The target is a cytoplasmic protein from Bacillales, possibly a single domain of it: MEQQMDQLYPAIAEHVLDMIPEDEWYEIYLYAEILDGSREVYFYFNTSENEDFIYSHDIPEEYNVSEKIYDDLLLELQEKFNELRKIFIENGQEPWTNLTLILRYPGKIKIHYDYEDVINSSISSTERQMIFEYQFLGLLPQNERNRKFVQDYVNSKNK

The starting binder is a nanobody (VHH), numbered sequentially along its chain: QVQLQESGGGLVQAGGSLRLSCAASGSSIEDASLGWYRQAPGKQRELVAHSTLFGSTNYADSVKGRFTISRDNAKNTVYLQMNSLKPEDTAVYYCNALRLSWYGPPIDYWGQGTQVTVSS

Predicted structure:
Amino acid sequence: MEQQMDQLYPAIAEHVLDMIPEDEWYEIYLYAEILDGSREVYFYFNTSENEDFIYSHDIPEEYNVSEKIYDDLLLELQEKFNELRKIFIENGQEPWTNLTLILRYPGKIKIHYDYEDVINSSISSTERQMIFEYQFLGLLPQNERNRKFVQDYVNSKNK
Amino acid sequence: QVQLQESGGGLVQAGGSLRLSCAASGSSIEDASLGWYRQAPGKQRELVAHSTLFGSTNYADSVKGRFTISRDNAKNTVYLQMNSLKPEDTAVYYCNALRLSWYGPPIDYWGQGTQVTVSS
């Protein structure tokens, strides 16, 4: 198990870096949600020159990259995370439902597995993304209803 | 378990400055997202300033350019420098740390708060 993961983590990191059309990335915060019937992967990165985070699905527009090329790379990345989930299953481990992967230039990696039942959650996929953005990046939604949702979520965790 | 303790609050005249400190104990802030929040009377707690695990920052529009969050991992402390203070900045200020764990969701830790009062 550890040997398989030791090979897969660098492959995932290299693939994410290949998806970023800049050489001067600084921080990367990635969310992966891999289920039997669905896969969702996105990330945010900044550079040493600009701390503002760029959303991965905006890469085609921000960098004038083909959407088809981006989508193909994204599908390959999703497959690598599916391989990671299969390693857990094949080794008799409880499969994670989602994870957070954090990269720091030049190569520090942190990974955090979460097992929450996201299918039966009252919190939608979009709401989970807003929570991720808030918790790791300090970003609040511009929409007042969504901002209240995130703030209420944070306040409920205090009690 | 992480414990957070704020200090540095007080009474200050409009246009003045304060520096808040939040000392952490029980675990390192090195692996934590850090935030400063405030709650004015009758209002909800709002995010004022945030630092990612690696020190990138984000601010509420109302304080951008006036407030600066910083961290000192060696002292296990997070700071909020507040300049050009306004009466609207009067609130209880809370320190927050979101720490990654090996298993389960990230864990939030909160301080008890420190009062900041800005007189006109």
């Amino acid at each position: 198990m550890e040997q398989q993961m030791d090979q897969l983590y660098p492959a995932i990191a290299e693939h994410v870096l290949d998806m970023i059309p800049e050489d001067e990335w600084y921080e990367i915060y990635l969310y992966a949600e891999i289920l039997d019937g669905s896969r969702e992967v996105y990330f945010y990165f900044n550079t040493s020159e600009n701390e503002d985070f760029i959303y991965s699905h905006d890469i085609p527009e921000e960098y004038n990259v083909s959407e088809k090329i981006y989508d193909d790379l994204l599908l390959e990345l999703q497959e690598k995370f599916n391989e990671l989930r299969k390693i857990f299953i094949e080794n008799g481990q409880e499969p994670w439902t989602n994870l957070t992967l954090i990269l720091r230039y030049p190569g520090k990696i942190k990974i955090h597995y979460d097992y929450e039942d996201v299918i039966n959650s009252s919190i939608s996929s979009t709401e989970r993304q807003m929570i991720f953005e808030y918790q790791f990046l300090g970003l609040l939604p511009q929409n007042e209803r969504n901002r209240k949702f995130v703030q209420d979520y944070v306040n409920s965790k205090n009690k | 378990q992480v414990q957070l303790q704020e200090s540095g609050g007080g009474l200050v005249q409009a246009g003045g400055s304060l520096r808040l400190s939040c000392a952490a104990s029980g675990s390192s802030i090195e692996d934590a997202s850090l935030g400063w929040y405030r709650q004015a009377p009758g209002k909800q707690r709002e995010l004022v300033a945030h630092s990612t695990l690696f020190g990138s920052t984000n601010y509420a529009d109302s304080v951008k350019g006036r407030f600066t969050i910083s961290r000192d991992n060696a002292k296990n402390t997070v700071y909020l420098q507040m300049n050009s203070l306004k009466p609207e900045d009067t609130a209880v200020y809370y320190c927050n740390a979101l720490r990654l764990s090996w298993y389960g969701p990230p864990i939030d830790y909160w301080g008890q708060g420190t009062q900041v009062t800005v007189s006109s």

All structures and effects on binding described here are computed by a model, not measured.

## Arginine at position 56

With arginine in place of Ser56 in the binder's CDR2, the variant scores far below the starting design, which remains the reference. The serine hydrogen-bonds to the target's Glu27 and Asn46, both on strands, and rests against its loop residues Glu51 and Phe53. With arginine, the model cannot place the nanobody reliably. A positive charge might seem suited to the nearby glutamates, but the site probably lacks room for so long a side chain.

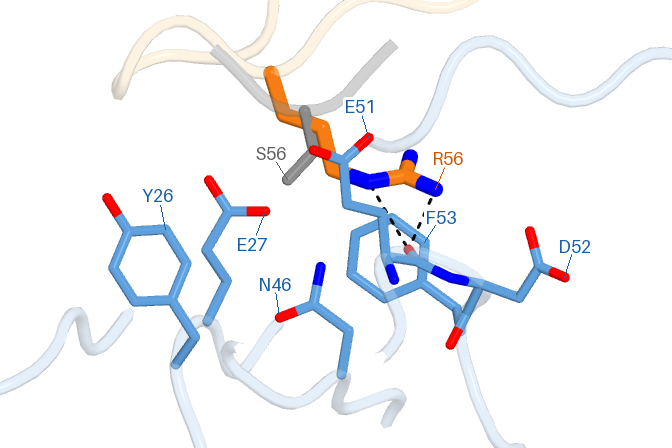
Arginine in place of Ser56 near the target's Glu27, Asn46, Glu51 and Phe53, with the old side chain gray, the new one orange and target residues blue. Throughout, dashed lines are the polar contacts of just the one model drawn; the description keeps to bonds found in a majority of the models.

## Leucine at position 50

Leucine in place of His50, also in CDR2, brings a large predicted loss and is dropped. The histidine hydrogen-bonds to the target backbone at Gln135 and Gly138 and lies against Leu137 and Gly138, where a helix gives way to a loop. No dependable complex emerges for the variant. Leucine offers similar bulk but cannot hydrogen-bond, so it presumably leaves those backbone groups without a partner.

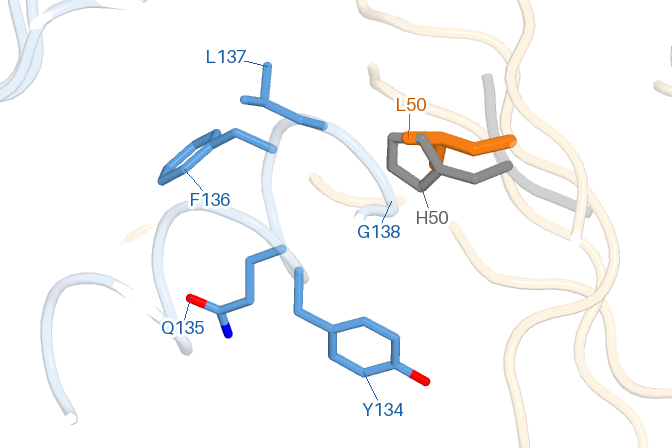
Leucine in place of His50, beside target residues Gln135, Leu137 and Gly138.

## Asparagine at position 54

The calculation disfavors asparagine in place of Phe54 in CDR2, and the reference is unchanged. The phenyl ring covers a patch of target strands formed by Ile102 and the long side chains of Glu27, Arg104, Lys108 and Lys110. Asparagine still touches Glu27 and Arg104 and adds a hydrogen bond to Tyr29, but no longer reaches the rest. The new bond apparently does not repay the lost coverage: despite their charged tips, these target residues offer plenty of nonpolar surface to a ring.

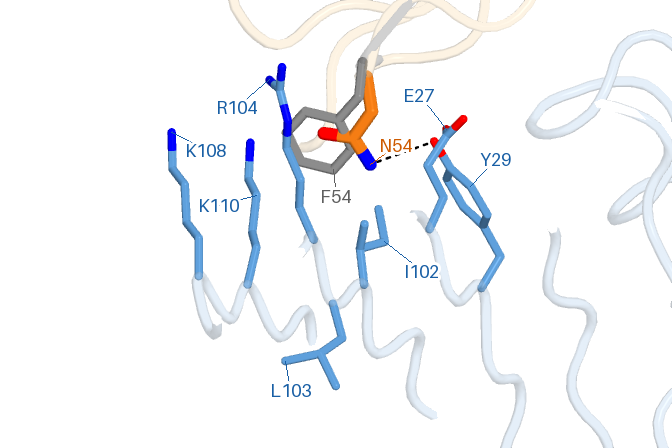
Asparagine in place of Phe54, with the target's Glu27, Tyr29, Ile102, Arg104, Lys108 and Lys110.

## Leucine at position 56

Putting leucine in place of Ser56 ranks the design far lower, so the serine stays. As with arginine, the binding geometry becomes uncertain. Leucine could in principle suit the target's Phe53, but it cannot replace the hydroxyl's bonds to Glu27 and Asn46. With both a charged and a hydrophobic replacement disfavored, the likely requirement is a small, polar side chain.

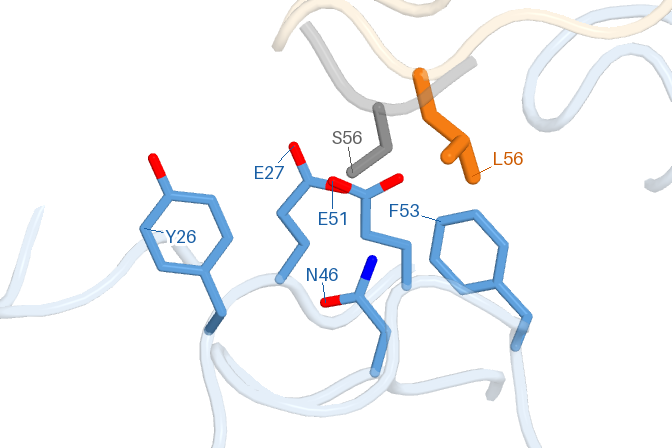
Leucine in place of Ser56, among target residues Glu27, Asn46, Glu51 and Phe53.

## Tyrosine at position 54

Tyrosine in place of Phe54 is predicted to strengthen binding, and this variant becomes the reference. The new ring meets the same target residues as the old one: Glu27, Ile102, Arg104, Lys108 and Lys110. The contacts alone therefore do not explain the gain. One possibility is that the hydroxyl suits the charged surroundings while the ring preserves the coverage that asparagine gives up.

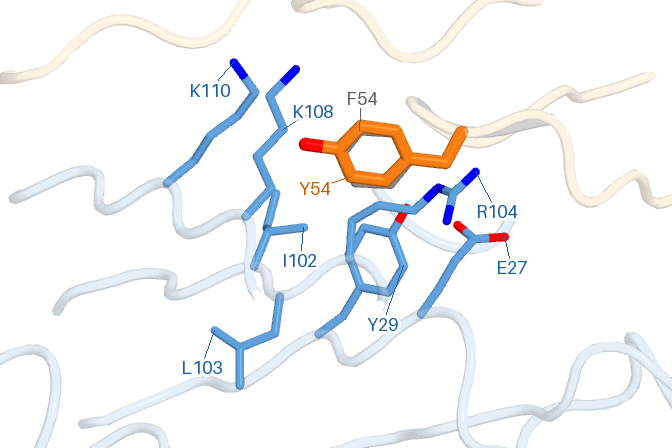
Tyrosine in place of Phe54, next to the target's Glu27, Ile102, Arg104, Lys108 and Lys110.

## Tyrosine at position 52

A variant with tyrosine in place of Thr52 in CDR2 scores far below the new reference and is set aside. The threonine hydrogen-bonds to the target's Glu27 while nestling against Tyr29 and Phe53, a good use of a compact residue with both a hydroxyl and a methyl group. The model finds no trustworthy arrangement with tyrosine. Its ring probably crowds the target's aromatics and carries the hydroxyl too far out to make the same bond.

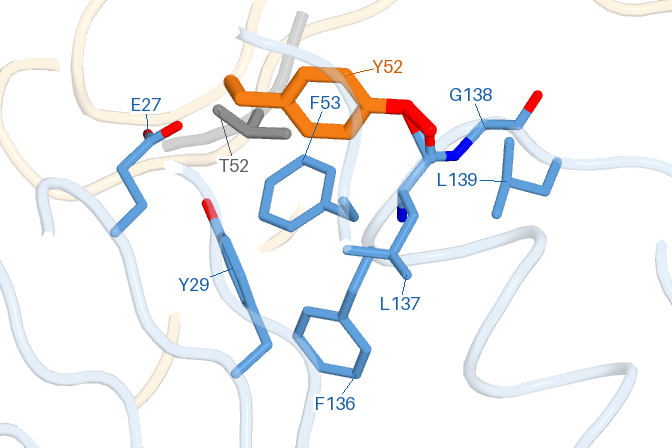
Tyrosine in place of Thr52, shown with target residues Glu27, Tyr29 and Phe53.

## Proline at position 104

Proline in place of Gly104 in CDR3 gives a predicted loss and is not kept. The glycine forms a main-chain hydrogen bond with Tyr113 on a target strand, whereas proline makes no lasting contact and the nanobody shifts. Neighboring binder residues also let go: Leu100 and Ser101 lose the target's His112, and Trp102 loses its backbone bond to Tyr113.

New contacts form elsewhere, from binder His50, Pro105 and Pro106 to the target's Leu137 backbone, Lys157 and Gln135 respectively, but they evidently do not compensate. Proline's rigid backbone likely keeps the loop from lying along the strand.

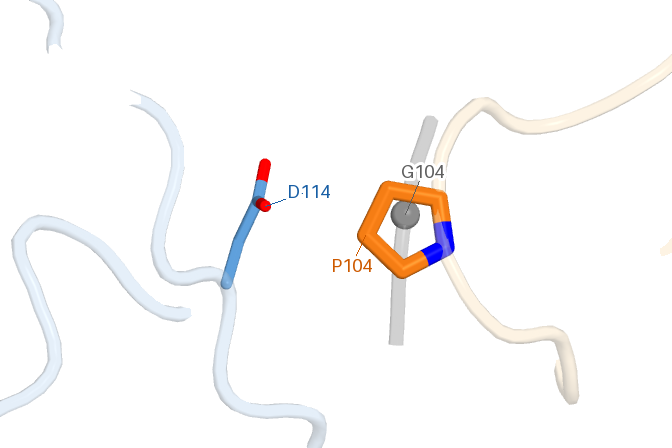
Proline in place of Gly104 near target Asp114, with the old binder laid onto the new pose.

## Glycine at position 57

Glycine in place of Thr57 in CDR2 leaves the ranking essentially unchanged, and the reference keeps threonine. Here the threonine holds the target's Glu51 through a backbone hydrogen bond, which glycine makes as well. Binder His50 also picks up a bond to the backbone of target Gly138. The main chain seems to do the useful work at position 57, so removing the side chain costs little.

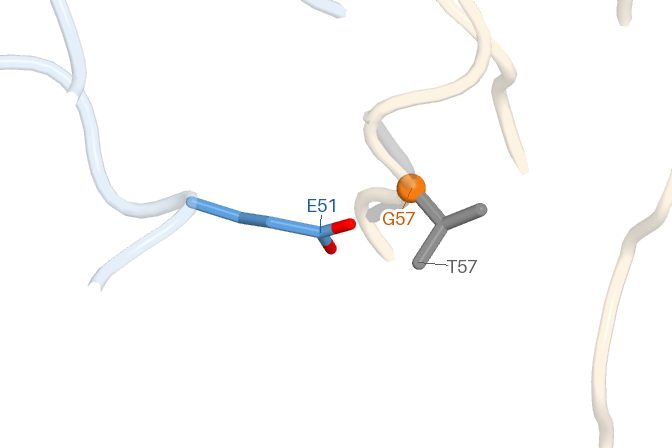
Glycine in place of Thr57, opposite the target's Glu51.

## Proline at position 98

With proline in place of Leu98 in CDR3, the design ranks lower, and leucine is retained. Leucine leans on Gln135 in a target helix; proline keeps that contact and adds Tyr134. Binder residues Leu53, Asn96 and Arg99 also gain contacts, with the target's Tyr29, Tyr134 and Phe136 respectively.

However, framework Tyr37 loses its hydrogen bond to target Tyr134, and binder Leu100 comes away from His112 and Phe136. Proline may reshape the base of CDR3 so that the lost contacts outweigh the new ones.

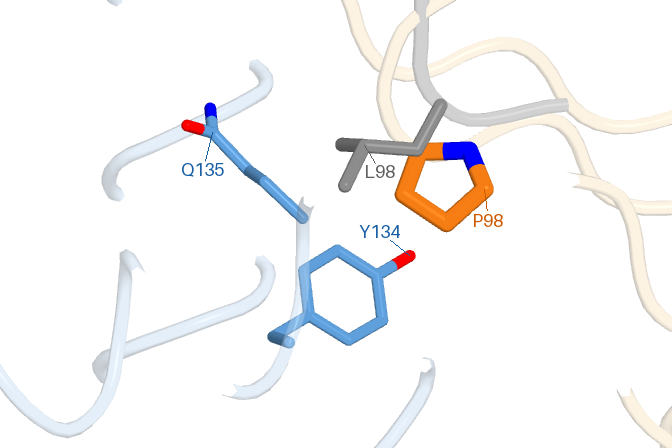
Proline in place of Leu98 beside target Tyr134 and Gln135, with the old binder laid onto the new pose.

## Aspartate at position 100

Aspartate in place of Leu100 in CDR3 is strongly disfavored by the calculation and is discarded. The leucine sits against the target's His112 and Phe136, spanning a strand and a helix. Aspartate instead forms a salt bridge with target Lys110, while binder Asp31 loses its own bridge to that lysine.

The nanobody moves, giving up the hydrogen bonds from its Tyr37 to Tyr134 and from its Ser101 to His112. Its His50 gains a bond to the target's Leu137 backbone, and its Asp108 reaches Tyr134 and Val154. In effect, the mutation appears to sacrifice hydrophobic contact for a charge pair the interface already has.

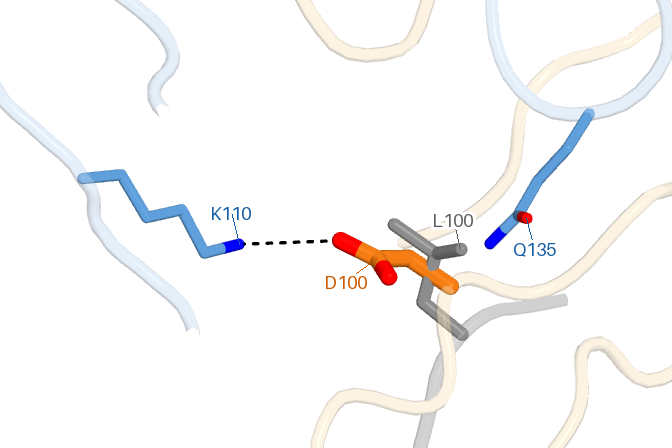
Aspartate in place of Leu100 with target Lys110 and Gln135, the old binder laid onto the new pose.

## Valine at position 103

Valine in place of Tyr103 in CDR3 scores about level with the reference and is not adopted. The tyrosine touches the target's Phe88, Tyr113 and Tyr115, while valine reaches only Tyr115. This aromatic cluster looks like a natural anchor, yet the result suggests that a smaller hydrophobic side chain is enough.

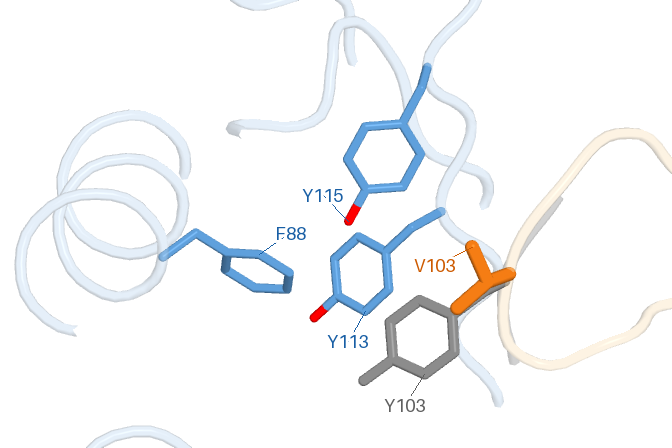
Valine in place of Tyr103, facing target residues Phe88, Tyr113 and Tyr115.

## Serine at position 54

Serine in place of Tyr54 is predicted to weaken binding greatly, so tyrosine stays. The model no longer settles on a credible complex. Serine keeps a hydroxyl but is too short to span the target surface from Glu27 across Ile102 to Arg104, Lys108 and Lys110. Taken with the asparagine result, this suggests that the ring is the main requirement and tyrosine's hydroxyl a refinement.

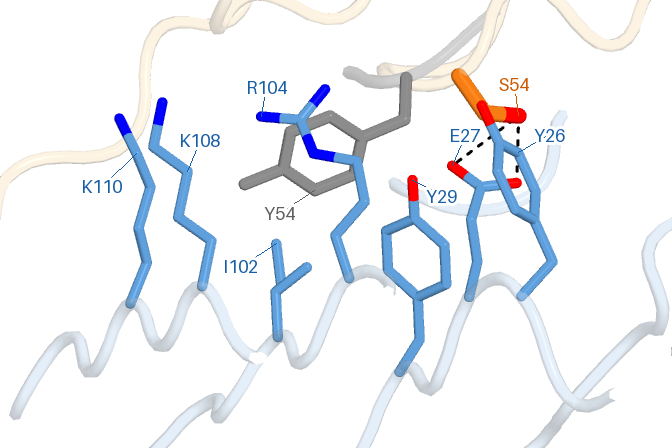
Serine in place of Tyr54, near the target's Glu27, Ile102, Arg104, Lys108 and Lys110.

## Arginine at position 104

The variant with arginine in place of Gly104 ranks far lower and is not carried forward. The glycine's backbone bond to target Tyr113 gives way to one with His112, and binder Trp102 again loses its bond to Tyr113. As with proline, the cost may come from disturbing how the rest of the loop meets this strand, although the contact changes are modest for so large a drop.

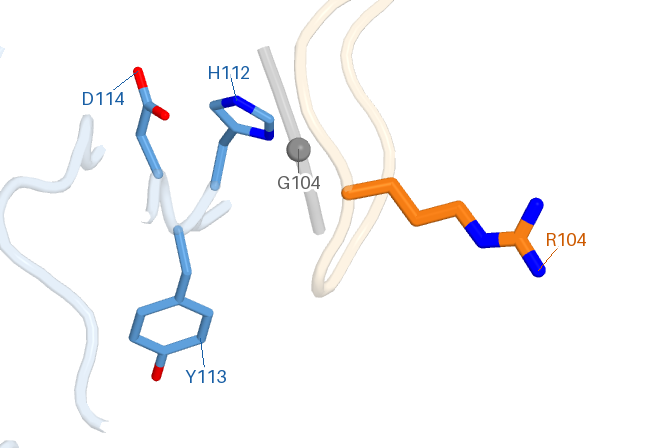
Arginine in place of Gly104, alongside target residues His112, Tyr113 and Asp114.

## Isoleucine at position 33

Isoleucine in place of Ser33 in CDR1 yields a predicted gain and joins Tyr54 in the reference. The serine only grazes Gln135 and Phe136 on the target helix, whereas isoleucine makes proper contact with the Phe136 ring.

Hydrogen bonds also appear in CDR2: from His50 to the target's Gly138 backbone, and from the main chain of Leu53 and Tyr54 to the target's Tyr29 and Glu27 respectively. The larger nonpolar side chain plausibly fills a gap and helps seat the neighboring loop.

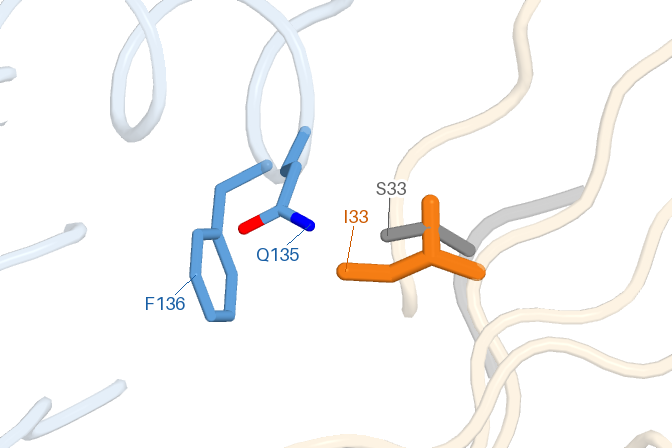
Isoleucine in place of Ser33, next to the target's Gln135 and Phe136.

## Glutamate at position 102

The calculation favors glutamate in place of Trp102 in CDR3, and the mutation is added to the reference. Tryptophan lies against the target's Ile111 and pairs its backbone with that of Tyr113. Glutamate keeps the pairing, loses the Ile111 contact and forms no salt bridge, so the contacts leave the gain unexplained. The position may be exposed enough to suit a charged residue better than a bulky ring.

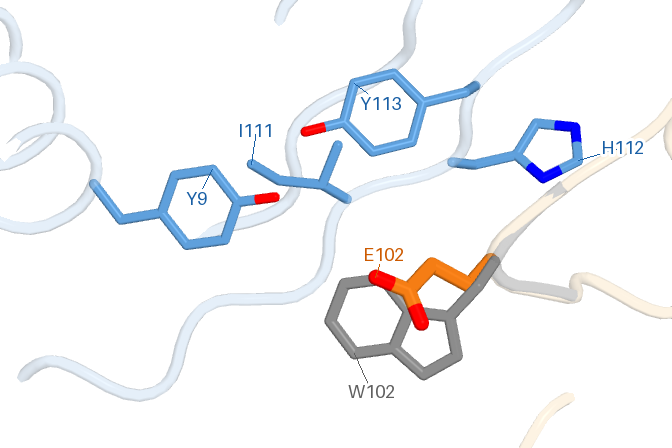
Glutamate in place of Trp102, with target residues Tyr9, Ile111, His112 and Tyr113.

## Asparagine at position 104

Asparagine in place of Gly104 makes no appreciable difference to the ranking, and glycine is kept. The backbone bond from this position to target Tyr113 disappears, and asparagine merely brushes His112. Binder Tyr37 gains a hydrogen bond to target Tyr134 and Glu102 gains contact with Ile111, while framework Trp110 loses Val154.

Glycine's own bond thus seems dispensable. Unlike proline and arginine, asparagine spares the pairing of binder residue 102 with Tyr113, which may explain its tolerance, though it is tested against a different reference.

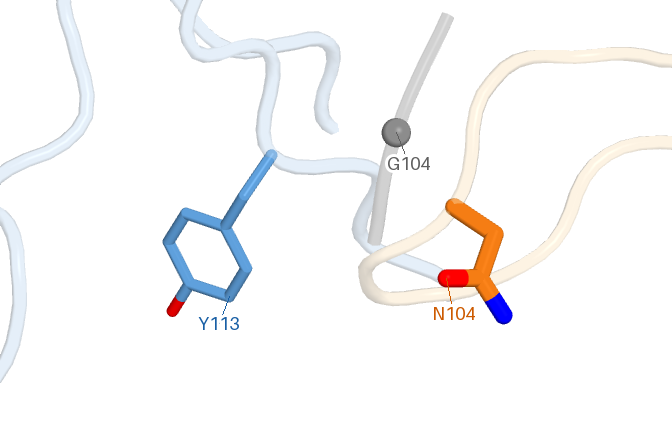
Asparagine in place of Gly104, near the target's Tyr113.

## The final design

The best design carries isoleucine in place of Ser33, tyrosine in place of Phe54 and glutamate in place of Trp102. It ranks far above the start, with a confidently predicted interface.

Its sequence is: QVQLQESGGGLVQAGGSLRLSCAASGSSIEDAILGWYRQAPGKQRELVAHSTLYGSTNYADSVKGRFTISRDNAKNTVYLQMNSLKPEDTAVYYCNALRLSEYGPPIDYWGQGTQVTVSS

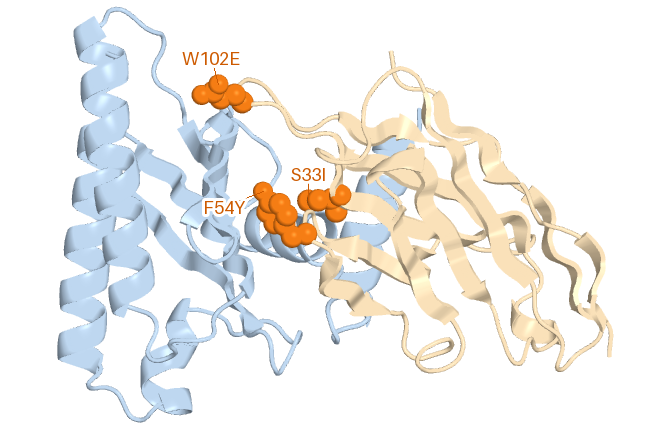
The whole final complex, with the target pale blue, the binder pale orange and the side chains that differ from the start as orange spheres.

## What the target wants

The predictions favor a closely fitted CDR2. Binder position 54 wants an aromatic ring, tyrosine being the best tried, over the target's Glu27, Ile102 and Arg104. Small hydroxyl residues at 52 and 56 supply hydrogen bonds to target Glu27, with 56 also reaching Asn46, and histidine at 50 engages the target backbone at Gln135 and Gly138.

Around the target's Gln135 and Phe136, the calculation prefers hydrophobic side chains: isoleucine at binder position 33 and leucine at 98 and 100. Further along CDR3, backbone bonds to the target's His112 and Tyr113 appear to matter more than bulk. Glutamate is favored over tryptophan at 102, while valine at 103 and asparagine at 104 are tolerated, as is glycine at 57 in CDR2. The final model also includes salt bridges from binder Asp31 and Asp108 to target Lys110 and Lys157 respectively, and framework contacts around target Tyr134 and Val154, but no variant mutates those binder residues.

The predictions argue against larger side chains at binder positions 52 and 56, loss of hydrogen bonding at 50, small polar residues at 54, aspartate at 100, proline at 98, and proline or arginine at 104.